# Shaping a Helical Minibinder Around a Conserved Protein

The target is a largely helical protein known here simply as a conserved protein. Its binding site combines a pair of strands, rich in isoleucine, with neighbouring helices and an acidic stretch near the C-terminus.

Target sequence: MNTVEKLLALDAGRLEMPNKEVTLKLGKLGGAKVTFLCKAVSPEKMAKIQDNLIEISKKGNIQGTNMGKNKVLTVMEGCSDTFRNKDLLEHFNAPTPKELINKLLLAGEIDELYNTINELNGYEQDEEEEEEIKNL

Starting binder: MDEEEKKQIEAFKQILQEVKNDKHMLKVVERNIDSWIRETEKEIRDLENSGDGDDEEIKELKKQVKIYRKQLKMIEKAIKKREKRKRRRRR

Here is the predicted structure of the unmutated complex.
């Protein structure tokens, strides 16, 4: 069976973004346990986020990276149901989802959501998690 | 190698140190540089074919492509070094 034939045999109604819940003990909120629904981000949105990773001058010179901004934007899109919620923005007095993320989360908490979203996106992760689970 | 090129290569070494431990980020940097090379080469061709670009502008674009290609080789080497490090850890 070729690729086209195999894909035609699959049910199109089952197309769905991968998702996963992540529970964090929020350091800024006294260790309160909060569960975040993380979803994969579309290739189109990820491409737009990735276009901002490298800082480039008007002449085309590579000046630096925006790794922190890249991570925050990834979390904003992968947890958008949470961080785009208007009531939440108002409650924490955050004018934008980016500011809400930076207000609520420590850098390591942002990293944890970011890594989860990248895993859901199908990007290759470090092998460490599988080896540790089964390493006896 | 001129002084401006040396500055850009040295700056890029620092950028590579920032991303070297994140394979996804390394691949993003590689793809961005590939894309910028293709876009710049297209711009050079368009200016040469139309006759709209002046000679100095085209020369600067060609110089930038040379720098991007050196930076691309550096990122490719960094990716190979990461793959070699992963094999050593499995031993």

The binder has 91 residues in three helices. Its first two helices lie against the target's strands, while the end of the third reaches the acidic stretch. Every structure and binding effect below is a computer model's best guess, and none is a measurement.

Each candidate is compared with the baseline, the best design up to that point. Edits always refer to binder residues.

## 1. What happens with Ile15 to Gln and Lys23 to Tyr?

Result: Predicted binding is far weaker, and the starting design stays as the baseline.

In that design, Ile15 on helix 1 rests against target Gly64 and Thr65, while Lys23 on helix 2 forms a salt bridge with target Glu124. The candidate cannot be placed reliably on the target. Making a greasy contact polar could be costly, as could removing a charge pair, but the two effects cannot be separated.

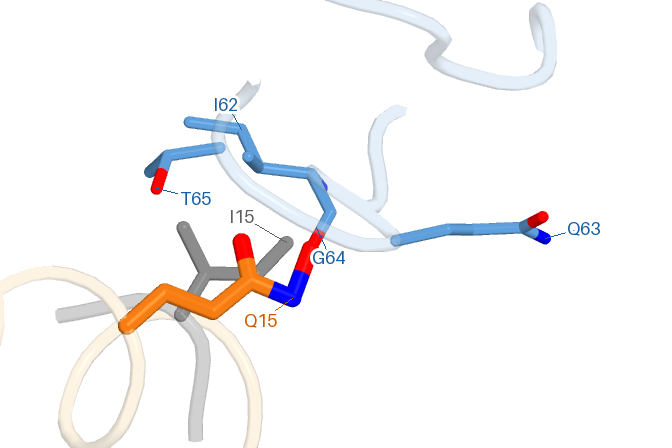
Ile15 to Gln near target Ile62, Gln63, Gly64 and Thr65, with the old side chain gray, the new one orange and target residues blue. Only one of the repeated predictions is pictured each time, with dashes for its possible hydrogen bonds; only those that persist from model to model count as bonds in the text.

## 2. How do Asn32 to Ala and Arg82 to Phe fare?

Result: This candidate is expected to be a stronger binder, and it becomes the baseline.

On helix 3, Arg82 trades its salt bridge with target Asp126 for a phenylalanine ring lying along Glu124, Gln125 and Asp126. Even acidic residues have carbon surfaces that a ring can cover. Nearby, binder Lys23 and Arg89 gain hydrogen bonds to the target's backbone. Position 32 on helix 2 only grazes the target in either form, though alanine favors helices. Either edit could contribute.

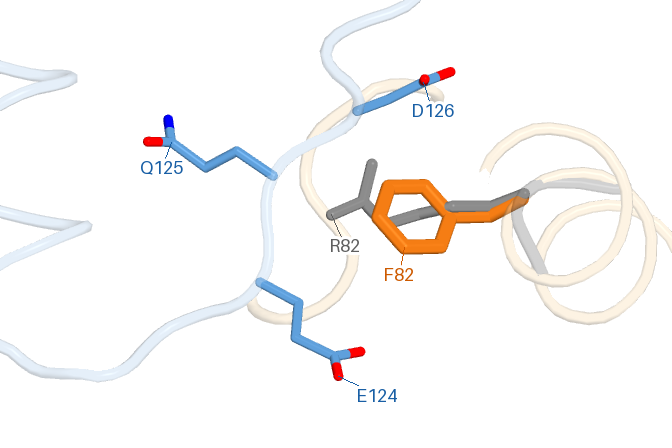
Arg82 to Phe beside target Glu124, Gln125 and Asp126, with the old binder laid onto the new pose.

## 3. What about Gln8 to Leu and Arg89 to Thr?

Result: The pair ranks far lower and is dropped.

In the baseline, Gln8 on helix 1 hydrogen-bonds to target Asn61. Arg89, at the end of helix 3, bonds to the backbone of target Glu127 and pairs with Glu131. Leucine's side chain cannot hydrogen-bond, and threonine is short and uncharged. The model finds no dependable arrangement for the complex, so the responsible edit is unclear.

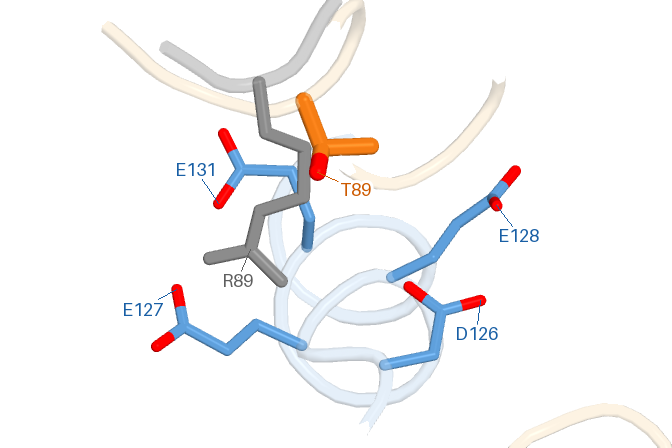
Arg89 to Thr near target Asp126, Glu127, Glu128 and Glu131, with the candidate laid onto the earlier design's pose.

## 4. What do Val29 to Trp and Arg85 to Tyr do?

Result: They make a poorer predicted binder, so the baseline stands.

Val29 on helix 2 touches target Ile54, and tryptophan extends that contact to Ile62 and Thr65. On helix 3, however, Tyr85 gives up arginine's salt bridges with target Asp126 and Glu128. Binder Glu18 and Asn21 also lose hydrogen bonds. The large ring may shift the interface, or the lost charge may outweigh the extra packing.

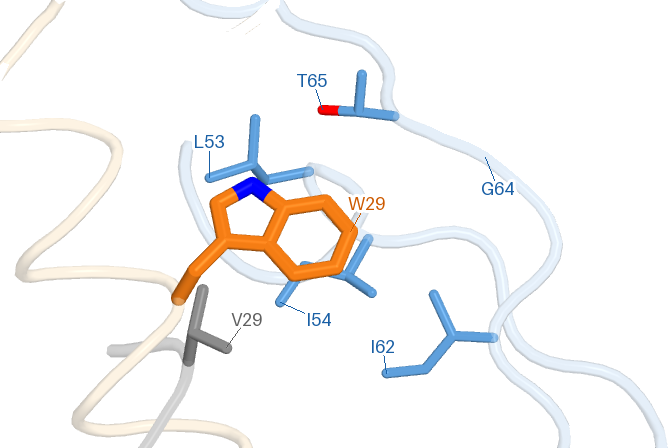
Val29 to Trp among target Leu53, Ile54, Ile62, Gly64 and Thr65.

## 5. What changes with Trp36 to Tyr?

Result: Predicted binding is stronger, and Tyr36 joins the baseline.

Trp36 on helix 2 covers target Ile54, Ile56 and Ile62. Tyrosine keeps Ile56 and Ile62 but lets go of Ile54, while binder Tyr68 now reaches Ile62 as well. Because this edit stands alone, it earns the credit. The smaller ring plausibly lets the neighbouring side chains settle more closely around the target's strands.

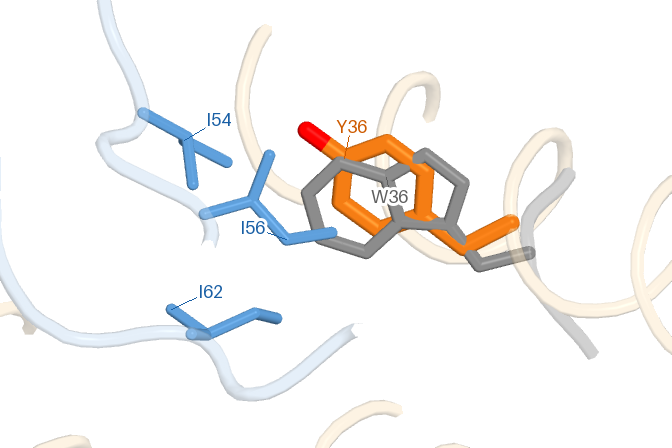
Trp36 to Tyr against target Ile54, Ile56 and Ile62.

## 6. How do Gln71 to Met and Glu83 to Gln compare?

Result: This candidate is expected to be a weaker binder and is set aside.

Both edits lie on helix 3. Met71 presses against target Ile62, which glutamine only brushes, and Gln83 removes a negative charge close to target Glu124. Both sound helpful, but binder Ile33 loses its own contact with Ile62. The methionine may merely displace existing packing, although the contacts do not settle the cause.

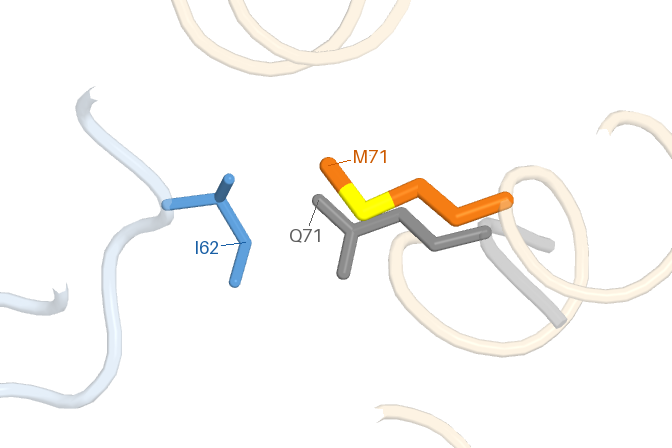
Gln71 to Met next to target Ile62.

## 7. What follows from Glu3 to Pro and Gln71 to Asn?

Result: The candidate ranks lower, and neither edit is kept.

Position 3, at the start of helix 1, stays clear of the target. Asn71 skims target Ile62 much as glutamine does. The contacts offer no explanation, though proline and asparagine both generally favor helices less than the residues they replace.

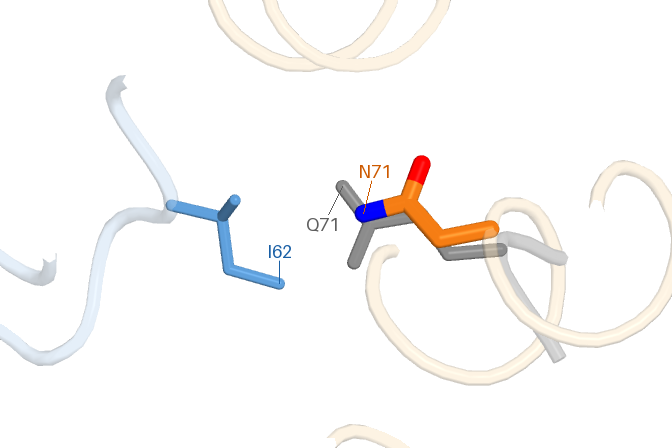
Gln71 to Asn next to target Ile62.

## 8. Where do Met25 to Leu and Lys73 to Gln lead?

Result: They give a better predicted binder, which becomes the baseline.

Met25 on helix 2 touches target Gln50, Leu53 and Met67, whereas leucine's contact centres on Met67. Binder Asp22 switches its hydrogen bond from target Tyr114 to Gln125. Position 73 on helix 3 does not engage the target in either form. Leucine's less flexible side chain may suit this hydrophobic spot, but its effect is not isolated.

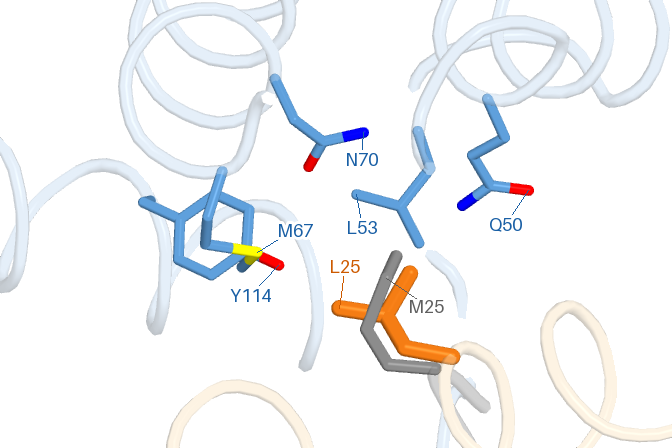
Met25 to Leu among target Gln50, Leu53, Met67, Asn70 and Tyr114.

## 9. What comes of Lys20 to Arg and Asp22 to Gln?

Result: Predicted binding is stronger, and both edits are carried forward.

In the loop after helix 1, Gln22 replaces aspartate's bond to target Gln125 with hydrogen bonds to Tyr114 and Asn118, and it also leans on the tyrosine. A longer, neutral amide seems well suited to these polar groups beside an acidic region. Arg20, at the end of helix 1, loses lysine's salt bridge with target Glu128, so Gln22 is the likelier contributor.

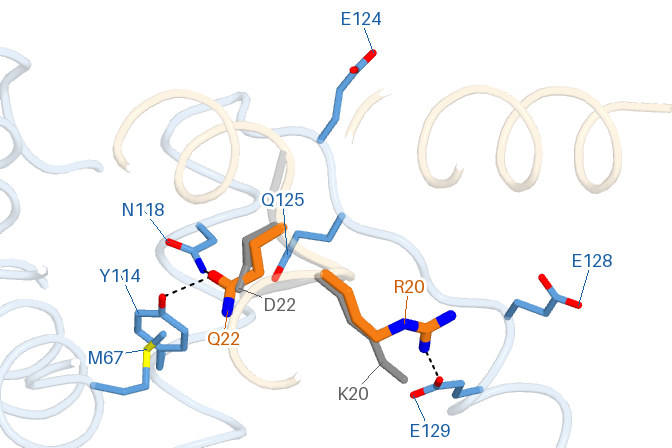
Asp22 to Gln and Lys20 to Arg near target Met67, Tyr114, Asn118, Glu124, Gln125, Glu128 and Glu129.

## 10. What is the effect of Ala32 to Arg and Glu76 to Arg?

Result: The candidate ranks about the same, so the baseline stays.

Ala32 only grazes target Ile54, while arginine reaches the backbone of Asp51 and bonds to it. Position 76 on helix 3 remains out of contact. Meanwhile binder Phe12 slips off target Ile62, which may offset the new bond.

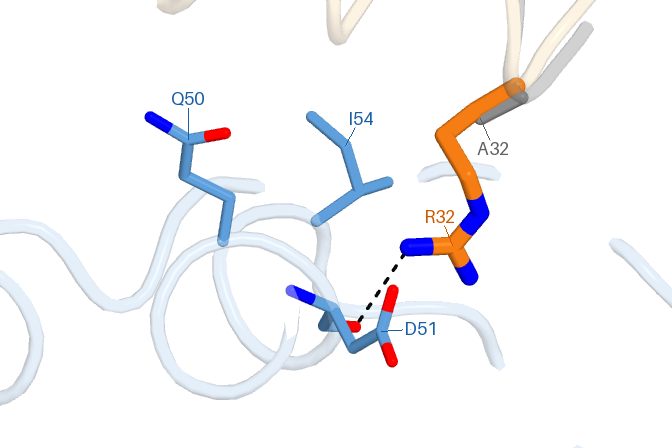
Ala32 to Arg near target Gln50, Asp51 and Ile54.

## 11. How about Phe12 to Met and Lys86 to Trp?

Result: Predicted binding is essentially unchanged, and the edits are not adopted.

Methionine takes over phenylalanine's contact with target Ile62, suggesting that this helix 1 position accepts more than one hydrophobic shape. On helix 3, Trp86 lies against target Glu124 and Gln125, where lysine only brushes Gln125. The added surface brings no evident net benefit.

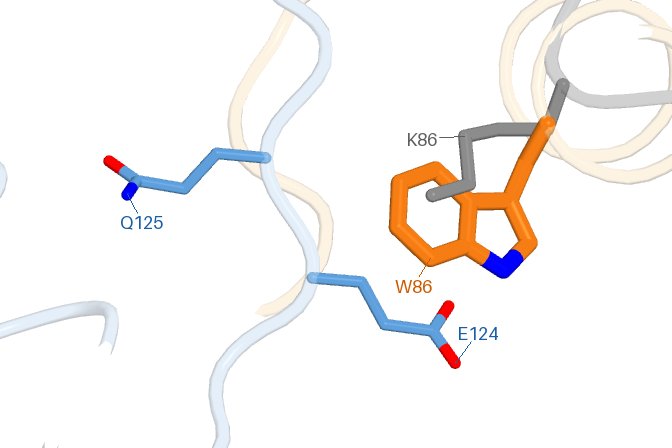
Lys86 to Trp beside target Glu124 and Gln125.

## 12. What happens with Asn21 to Ser and Arg89 to Lys?

Result: This is a comparable predicted binder, and the baseline holds.

In the loop, Ser21 keeps asparagine's contact with target Asp126, including a bond between the two backbones. Lys89 loses arginine's salt bridges with target Asp126 and Glu128 and its bond to the Glu127 backbone. Those interactions at the binder's tip appear dispensable here.

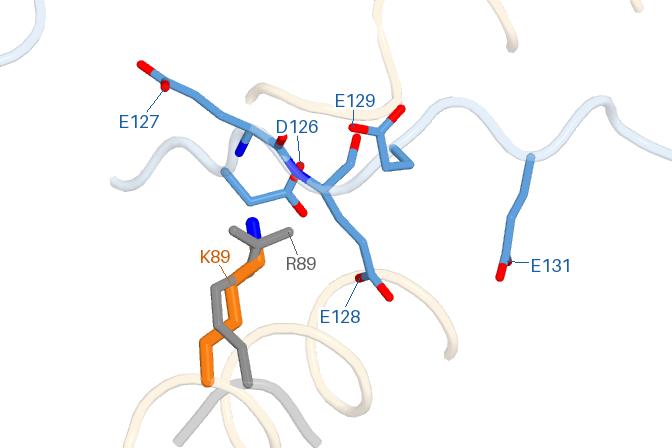
Arg89 to Lys near target Asp126, Glu127, Glu128, Glu129 and Glu131.

## 13. What do Asn21 to Ser and Glu41 to Gln do?

Result: The ranking hardly moves, and neither edit is retained.

Ser21 again preserves the backbone bond to target Asp126, which makes sense for an interaction that uses no side-chain atoms. Position 41 on helix 2 is away from the interface as either residue.

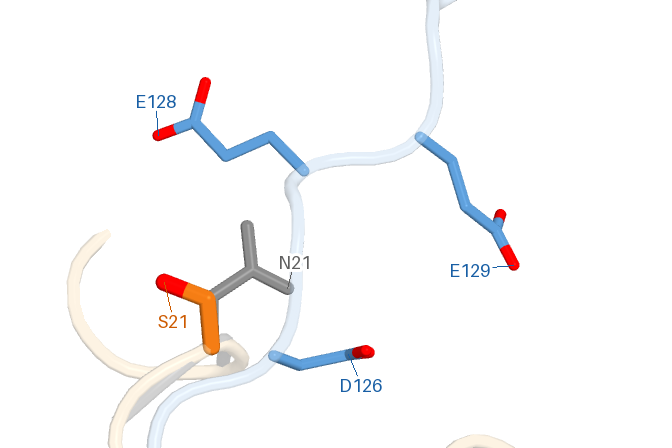
Asn21 to Ser near target Asp126, Glu128 and Glu129.

## 14. How do Glu83 to Tyr and Arg89 to Tyr fare?

Result: The candidate is expected to bind about as well as the baseline, which stays.

Tyr83 removes the negative charge near target Glu124 but makes only glancing contact. Tyr89 abandons arginine's hold on the acidic stretch. A gain and a loss might cancel, or both positions may matter little.

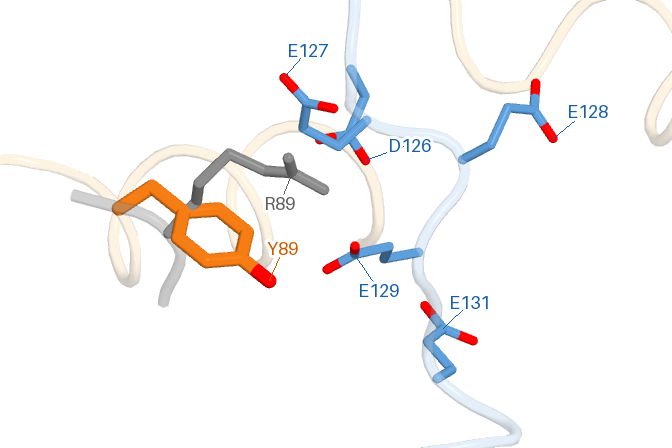
Arg89 to Tyr near target Asp126, Glu127, Glu128, Glu129 and Glu131.

## 15. What changes with Gln64 to Asn?

Result: Predicted binding stays level, and Gln64 is kept.

On helix 3, Gln64 skims the target loop of Lys59, Gly60 and Asn61. The shorter asparagine bonds to the Lys59 backbone, but binder Glu4 and Gln8 lose their hydrogen bonds to Asn61. This looks like an even exchange of polar contacts.

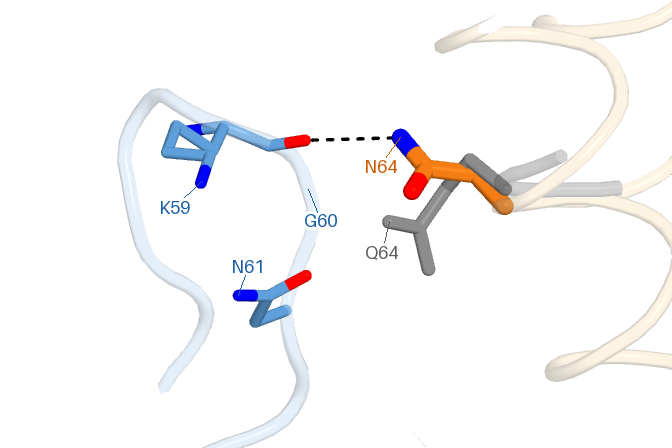
Gln64 to Asn beside target Lys59, Gly60 and Asn61.

## 16. What about Arg20 to Lys and Arg89 to Glu?

Result: The candidate ranks about level with the baseline and does not replace it.

Lys20, like Arg20, forms no lasting contact here, consistent with Gln22 driving the gain in candidate 9. Glu89 swaps arginine's salt bridges for a negative charge near target Asp126 and Glu129, at no apparent cost. This tolerance at position 89 casts suspicion on Leu8 in candidate 3, although that test uses an earlier baseline and neither of its edits is tried alone.

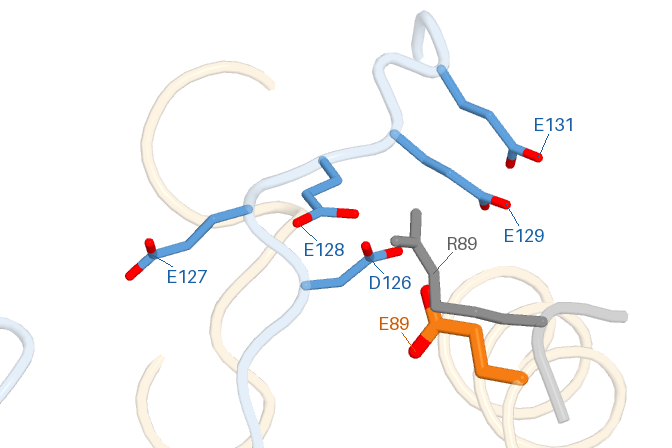
Arg89 to Glu near target Asp126, Glu127, Glu128, Glu129 and Glu131.

## The best design

Candidate 9 ranks highest, far above the start, and its interface is predicted with confidence. It carries Lys20 to Arg, Asp22 to Gln, Met25 to Leu, Asn32 to Ala, Trp36 to Tyr, Lys73 to Gln and Arg82 to Phe.

Final sequence: MDEEEKKQIEAFKQILQEVRNQKHLLKVVERAIDSYIRETEKEIRDLENSGDGDDEEIKELKKQVKIYRKQLQMIEKAIKKFEKRKRRRRR

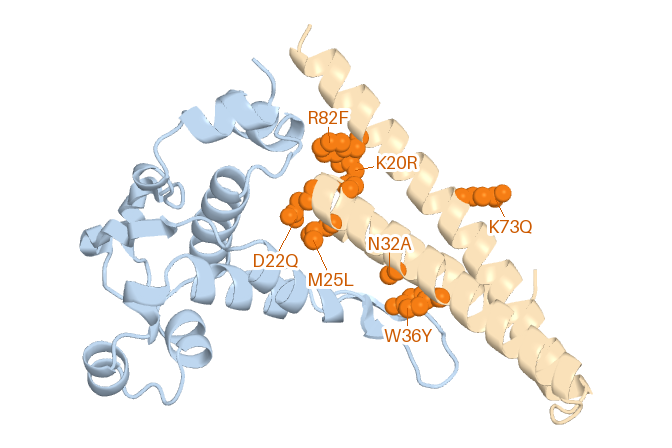
The whole final complex, with the target pale blue, the binder pale orange and side chains that differ from the start as orange spheres.

## What this target wants

The predictions favor well-fitted hydrophobic side chains over the target's strands and the adjoining Leu53 and Met67. Binder Phe12, Ile15, Leu25, Val28, Val29, Tyr36 and Tyr68 provide that cover. The clearest preference is tyrosine over tryptophan at position 36.

Around that patch, they favor a neutral amide at binder position 22 for target Tyr114 and Asn118, and keeping Gln8 beside target Asn61. Along the acidic stretch, the favored arrangement combines backbone bonds from binder positions 21 and 23, an aromatic ring at 82, and positive charges at 23 and 85. Position 89 tolerates varied chemistry despite arginine's contacts.

The predictions argue for caution with a polar residue at 15, leucine at 8, extra bulk at 29, replacing Gln71, or removing the charge at 23 or 85. Each warning comes from paired edits, so it marks a suspect rather than a proven cause.